# Fitting a minibinder to an XRE family transcriptional regulator

How does a small protein grip a surface that is both oily and charged? This site on the target, an XRE family transcriptional regulator, mixes leucine, isoleucine and methionine with glutamate and lysine. A binder has to cover the hydrocarbon while leaving the charges either water or a partner. All structures and binding effects here are computed, not measured.

Target sequence: MVFDITQLRKIRKQLDMTQYKMAGELGISQSMVAKIESGSLDPTYSYVKKIEDKIMHLTHREEKEAGEIMSRNIFSVNKNDTVKHAISLMMKNEISQVIVLDRDNVLGLVSESSLLGVDVDKINNRKCFEIMTESPPIIDKHAKLEMIVQLLKFYPILIVKESGKLAGVITKADVIRCLK

Starting binder: DPEAAIRFASRMLKPAETASELYSVLNILADSLSPEEKKAFFDLLRHFLDSDDFSPEFKKVIQSFLDRELRNQ

Structure prediction before any mutation:
């Protein structure tokens, strides 16, 4: 979310902060916060940008995180499992993609779209590593909702790791569920 | 599970934009489904032939596929 310094009062109230507390967070005086909010100050561009960056960090601390959004139900196959097995897993669990692993390493993704164009005569004998697409982005459990939404514009699924371990996955459905 | 197979087939068929992609998906599903699931899948395809959801070109592909599969049973 991009904010404008002219909305400082609105943002401060949304964060449930006094002018005094907001001033402390921004590293400016309380009187300066009041002047900005009233429109009686015409600050320089660099000053405005500095304050906007600090407010952006404050709002990120209050956003939901990947660990709160993710699904802990991870469906995966091994790299040498057949495509037929991956299809069975997707159908049985009503999911659109599965993660391809080699031991603890995420190698890639097999999805419903990955199956378009596969030669049908070979599908039962093909291994998942032969048709998988590249690994989805791997994010930390503390990744913020704004970043997650931007990544989901380009990737159907995100991998969440916690302390180097696979912890969960995030899809658009997970984000939608979280915003209700 | 026939209901799960119908939902899966519907999702797989939706993104197909060419006759070649449609044919590929139909064959993948036929190869992957149990006999009970395949019966439900064929019933779904017959419903699609009667609907306005698919172009005449795609309906020809679906009809040809069904004719082939029934001949091979």
């Amino acid at each position: 979310m991009v904010f404008d310094i002219t909305q400082l009062r609105k943002i401060r109230k949304q964060l449930d902060m006094t002018q005094y507390k907001m001033a402390g967070e921004l590293g400016i005086s309380q009187s300066m916060v009041a002047k900005i909010e009233s429109g009686s100050l015409d600050p320089t561009y660099s000053y405005v940008k500095k304050i906007e960056d600090k407010i952006m960090h404050l709002t990120h601390r209050e956003e939901k995180e990947a660990g709160e959004i993710m699904s802990r139900n991870i469906f995966s196959v091994n790299k040498n499992d057949t495509v037929k097995h991956a299809i069975s897993l997707m159908m049985k669990n009503e999911i659109s993609q599965v993660i391809v692993l080699d031991r603890d390493n995420v190698l890639g993704l097999v999805s419903e779209s990955s199956l378009l164009g596969v030669d049908v005569d070979k599908i039962n004998n093909r291994k998942c590593f032969e048709i998988m697409t590249e690994s989805p982005p791997i994010i930390d459990k503390h990744a913020k909702l704004e970043m997650i939404v931007q990544l989901l514009k380009f990737y159907p699924i995100l991998i969440v790791k916690e302390s180097g371990k696979l912890a969960g996955v995030i899809t658009k459905a997970d984000v939608i569920r979280c915003l209700k | 599970d026939p209901e799960a197979a119908i939902r899966f087939a519907s999702r797989m068929l939706k993104p197909a934009e060419t006759a070649s992609e449609l044919y590929s998906v139909l064959n993948i599903l036929a190869d992957s489904l149990s006999p009970e699931e395949k019966k439900a899948f064929f019933d779904l395809l017959r419903h699609f032939l009667d609907s306005d959801d698919f172009s005449p070109e795609f309906k020809k592909v679906i009809q040809s596929f069904l004719d082939r599969e029934l001949r091979n049973q």

The binder has 73 residues, so every higher number below belongs to the target. Each mutant is made from the best design so far, and its substitutions carry forward only if it ranks higher.

## 1. Positions 8 and 37

What happens if we change phenylalanine 8 to leucine and glutamate 37 to methionine? The mutant ranks lower and has no reliable docked structure. Phe8, in the binder's first helix, lies against the target's Ile87, Met91 and Glu112, while Glu37, in the third, only grazes Met91. Leucine may underfill the ring's space, though either substitution could be responsible.

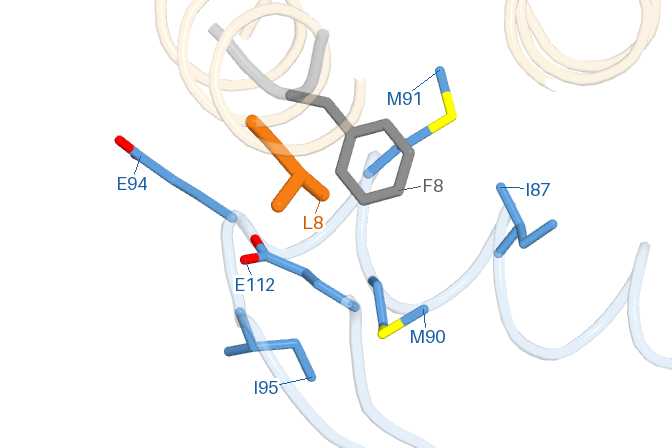
Phenylalanine 8 to leucine, with the old side chain gray, the new one orange and target residues, including Ile87, Met91 and Glu112, blue. Here and below, any dashes link polar atoms that lie close in one sampled model; only those that persist from model to model count as bonds in the text.

## 2. Positions 11 and 37

How does the binder fare with arginine 11 to isoleucine and glutamate 37 to isoleucine? It takes a predicted loss, and its placement becomes uncertain. Arg11, in the first helix, forms a salt bridge with the target's Glu112 and a hydrogen bond to the Ile95 backbone. An isoleucine side chain can make neither, which probably matters more than the peripheral change at 37.

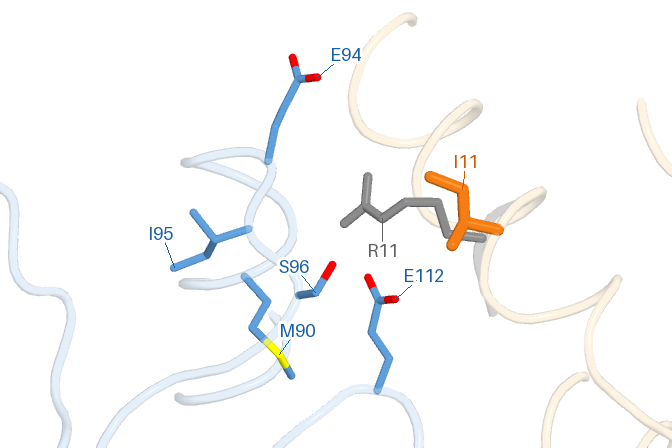
Arginine 11 to isoleucine, overlaid on the earlier pose near target Glu94, Ile95 and Glu112.

## 3. Positions 5 and 8

What about alanine 5 to serine with phenylalanine 8 to tryptophan? This pair ranks lower, with no dependable complex to inspect. Tryptophan keeps an aromatic face but may be too bulky for the space among the target's Ile87, Met91 and Glu112. Serine also adds polarity where Ala5 brushes Met91.

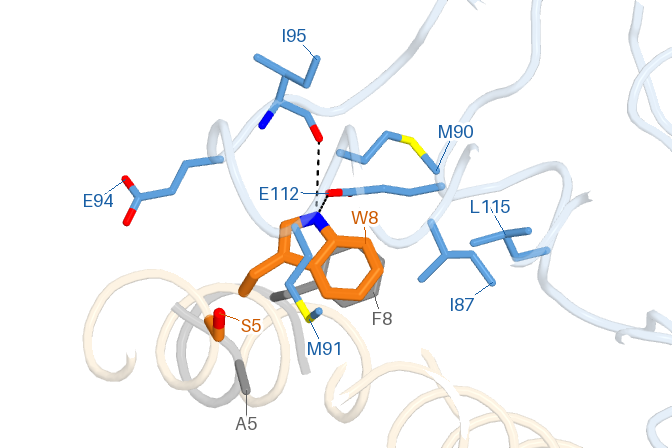
Phenylalanine 8 to tryptophan and alanine 5 to serine, beside target Ile87, Met91 and Glu112.

## 4. Positions 4 and 25

Which way do alanine 4 to tryptophan and valine 25 to alanine move the design? They bring a predicted loss and an unsettled binding mode. Ala4 skims the target's Met91 and Glu94, and Val25, in the binder's second helix, hardly reaches Leu116. Such light contacts do not explain the result.

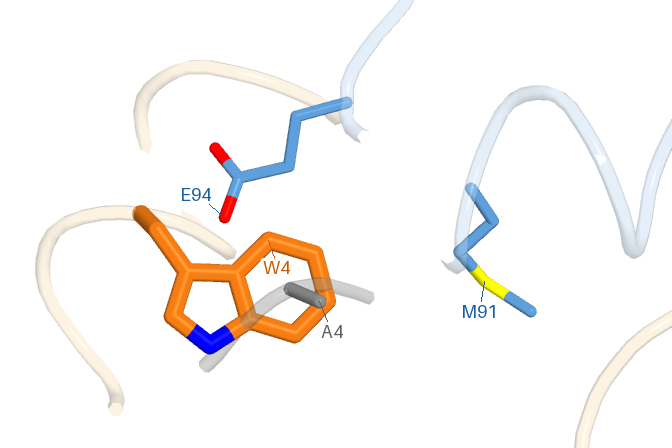
Alanine 4 to tryptophan, superimposed on the earlier pose by target Met91 and Glu94.

## 5. Position 15

What does proline 15 to leucine do? It gives a predicted gain and is kept. Pro15, in the first helix, rests on the target's Leu116, and leucine holds that contact while also reaching Glu112. The longer side chain plausibly buries more surface, since even glutamate has a hydrocarbon stem to lean on.

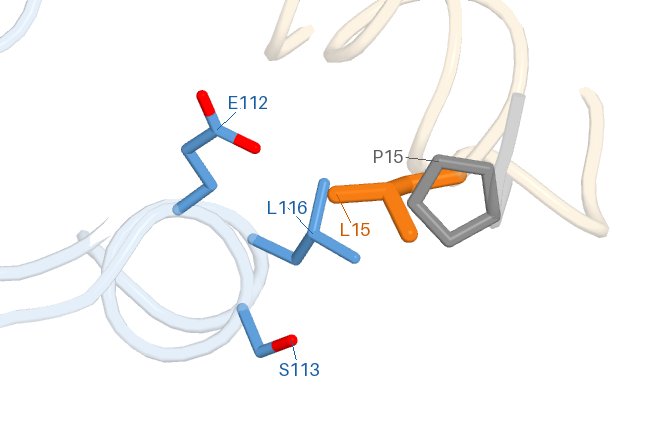
Proline 15 to leucine, with target Glu112, Ser113 and Leu116.

## 6. Positions 8 and 11

Where does a mutant with phenylalanine 8 to leucine and arginine 11 to lysine rank? Far lower, and it cannot be placed with confidence. Both original residues touch the target's Glu112. Lysine keeps the charge and leucine the oiliness, so the result suggests that shape matters too, whether arginine's flat tip or phenylalanine's ring.

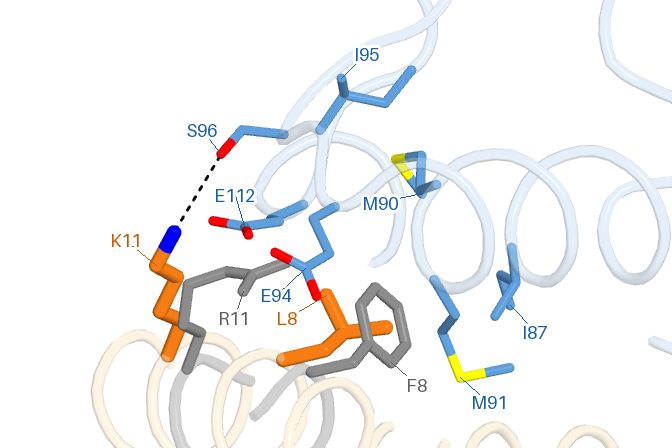
Phenylalanine 8 to leucine and arginine 11 to lysine, facing target Ile87, Met91, Glu94 and Glu112.

## 7. Positions 15 and 32

What follows from leucine 15 to isoleucine and serine 32 to proline? A large predicted loss, with no trustworthy pose. Isoleucine branches close to the backbone and may not reproduce Leu15's fit on the target's Glu112 and Leu116. Ser32 makes only glancing contacts, but proline could distort the end of the second helix.

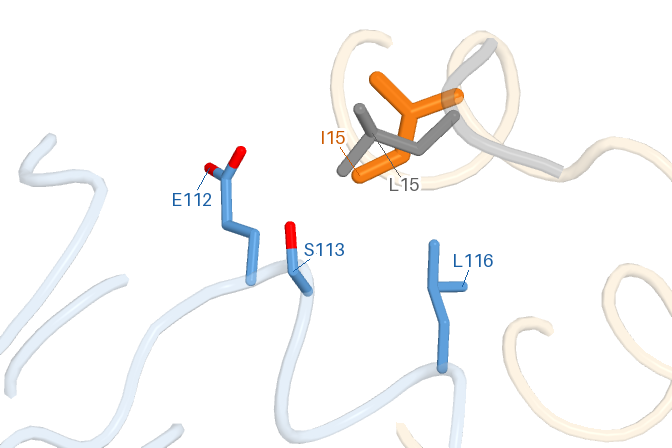
Leucine 15 to isoleucine, next to target Glu112, Ser113 and Leu116.

## 8. Positions 11 and 33

How do arginine 11 to serine and leucine 33 to tyrosine work out? The mutant ranks lower. Ser11 hydrogen bonds to the target's Glu112, and Tyr33, in a binder loop, sits on Met91 as leucine does. New packing appears elsewhere, on the target's Met90, Val118 and Ile123, but apparently does not repay the loss of arginine's salt bridge and packing.

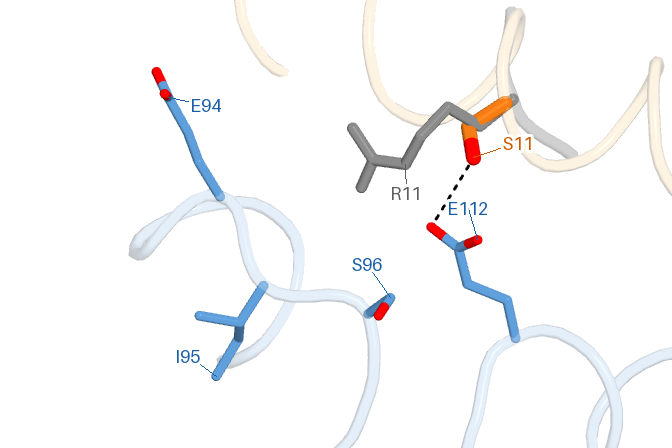
Arginine 11 to serine, near target Glu94, Ile95 and Glu112.

## 9. Position 4

What is the effect of alanine 4 to proline? The mutant ranks higher, so Pro4 joins Leu15. Where alanine only skims the target, proline settles against Glu94. Proline is often tolerated near the start of a helix, so its ring may add contact here without disturbing the fold.

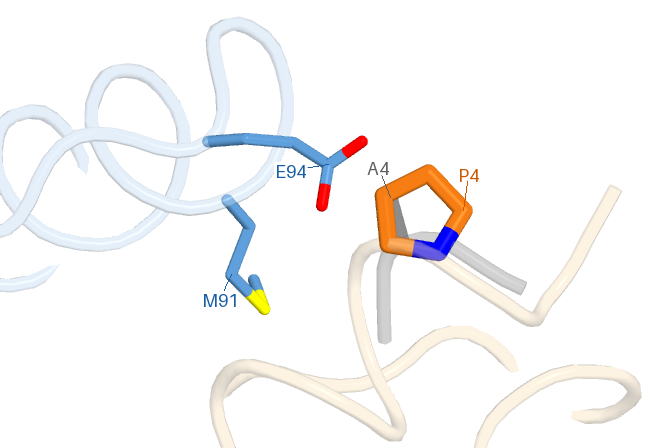
Alanine 4 to proline, beside target Met91 and Glu94.

## 10. Positions 4 and 31

What comes of proline 4 to tyrosine with aspartate 31 to asparagine? The predicted loss is large. Tyr4 still lies on the target's Glu94. Asp31, in the second helix, has a backbone hydrogen bond with Lys84 and a hydrogen bond to Asn124; Asn31 loses Lys84 but engages Asn124 through packing and a backbone hydrogen bond. These modest shifts leave the size of the loss unexplained.

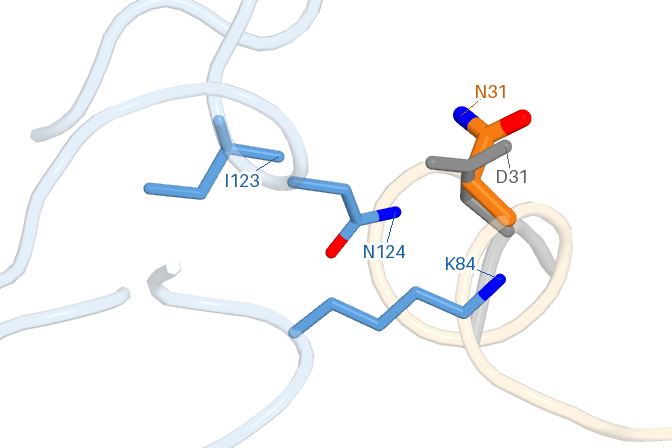
Aspartate 31 to asparagine, with target Lys84, Ile123 and Asn124.

## 11. Positions 24 and 31

How does the design respond to serine 24 to threonine and aspartate 31 to lysine? With a predicted gain, and both carry forward. Ser24 scarcely meets the target, whereas Thr24 rests on Leu116 and Val120. Lys31 gives up the Asn124 bond, keeps the backbone bond with Lys84 and lies along Val120 and Ile123. Added hydrocarbon probably suits this oily patch, though the two contributions cannot be separated.

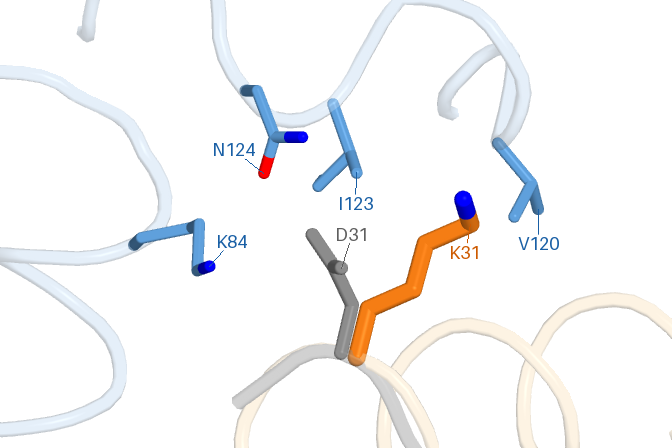
Aspartate 31 to lysine, among target Lys84, Val120, Ile123 and Asn124.

## 12. Positions 7 and 25

What if we change arginine 7 to lysine and valine 25 to aspartate? The mutant ranks far lower, its position on the target unresolved. Arg7, in the first helix, forms a salt bridge with the target's Glu94 that the shorter lysine may struggle to match. Aspartate puts a charge near Leu116 and might also unsettle the binder's own fold.

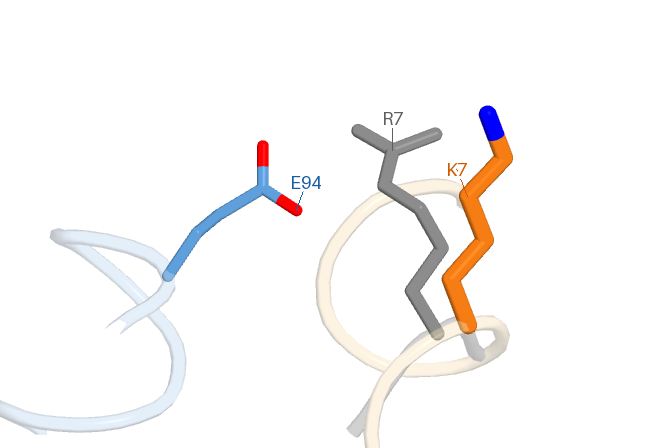
Arginine 7 to lysine, laid over the earlier pose at target Glu94.

## 13. Positions 8 and 12

What do phenylalanine 8 to tyrosine and methionine 12 to alanine produce? A large predicted loss, without a convincing complex. Met12, a helical turn from Phe8, covers the target's Glu112 and Leu115, so alanine likely leaves a gap. Tyrosine may also push a hydroxyl into the nonpolar surroundings of Ile87 and Met91.

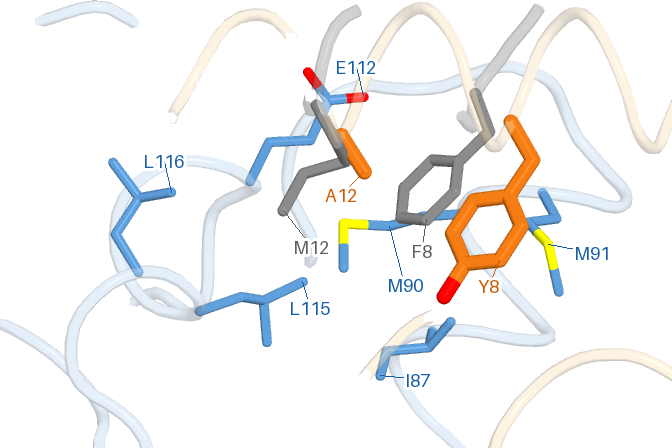
Phenylalanine 8 to tyrosine and methionine 12 to alanine, overlaid on the earlier pose with target Ile87, Met91, Glu112 and Leu115.

## 14. Positions 11 and 15

Where do arginine 11 to glutamate and leucine 15 to glutamate leave the design? It ranks far lower and lacks a reliable pose. Both original side chains contact the target's Glu112, so their acidic replacements would be expected to repel it. Leu116 also loses an oily partner.

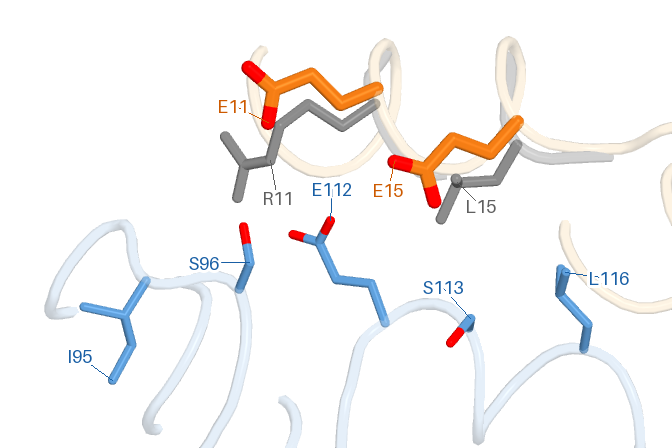
Arginine 11 to glutamate and leucine 15 to glutamate, set on the earlier pose near target Glu112 and Leu116.

## 15. Positions 8 and 11

And phenylalanine 8 to leucine with arginine 11 to leucine? The result is a large predicted loss, with the docking left in doubt. Leucine cannot form Arg11's salt bridge to the target's Glu112, and it offers Ile87 and Met91 less surface than Phe8 does. Hydrophobicity alone seems insufficient here.

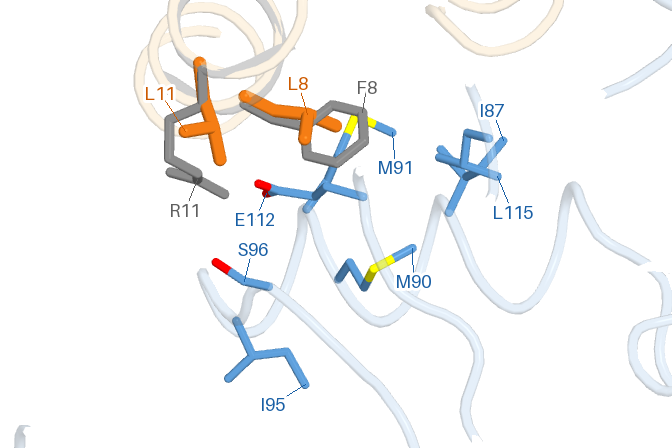
Phenylalanine 8 to leucine and arginine 11 to leucine, superimposed on the earlier pose by target Ile87, Met91 and Glu112.

## 16. Positions 28 and 32

How do isoleucine 28 to leucine and serine 32 to valine fare? The mutant ranks higher, and both are kept. Ile28, in the second helix, touches the target's Leu115, while Leu28 also reaches Ile87 and Ile123. Val32 presses on Lys84 and Ile87, which serine only brushes. Together they appear to outweigh Thr24's lost contact with Val120.

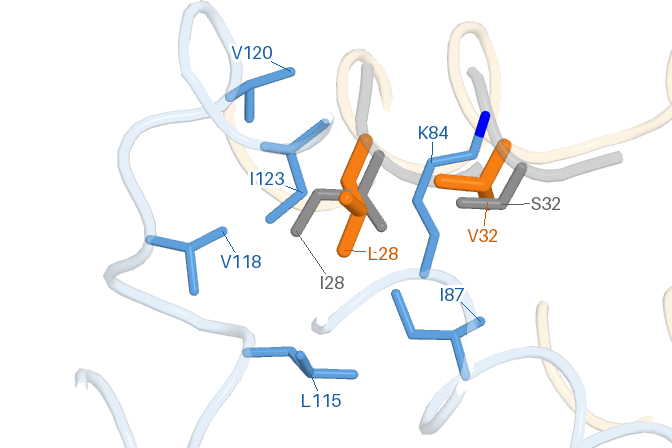
Isoleucine 28 to leucine and serine 32 to valine, with target Lys84, Ile87, Leu115 and Ile123.

## What this target wants

That last mutant is the best overall. Carrying Pro4, Leu15, Thr24, Leu28, Lys31 and Val32, it ranks far higher than the start, and its interface is confidently predicted.

Final binder: DPEPAIRFASRMLKLAETASELYTVLNLLAKVLSPEEKKAFFDLLRHFLDSDDFSPEFKKVIQSFLDRELRNQ

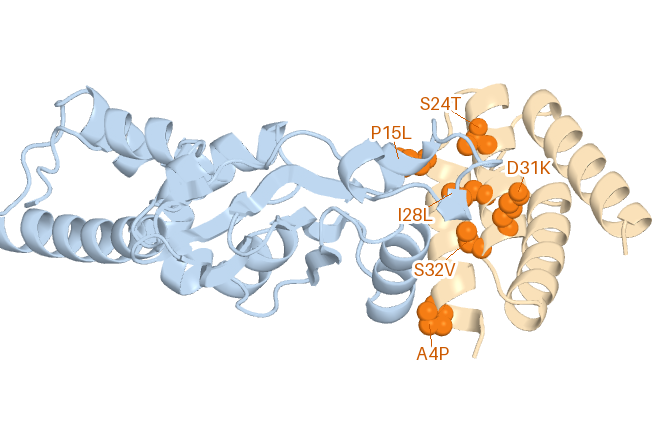
The final complex, with the target pale blue, the binder pale orange and side chains that differ from the start as orange spheres.

On the binder's first helix, the predictions favor phenylalanine at 8 against the target's Ile87 and Met91, and arginines at 7 and 11 to pair with Glu94 and Glu112. They also favor sizeable nonpolar side chains at 12 and 15, over Leu115 and Leu116, and a compact proline at 4. Only the predicted gains from Leu15 and Pro4 come from single substitutions; the other preferences are inferred from pairs.

On the second helix, they favor more hydrocarbon facing the target: threonine at 24 on Leu116, leucine at 28 among Ile87, Leu115 and Ile123, lysine's long chain at 31 on Val120, and valine at 32 on Lys84 and Ile87.

They argue against resizing the ring at 8, replacing either arginine even with lysine, trimming Met12, putting proline at 32, or bringing acidic side chains near the target's Glu112 and Leu116.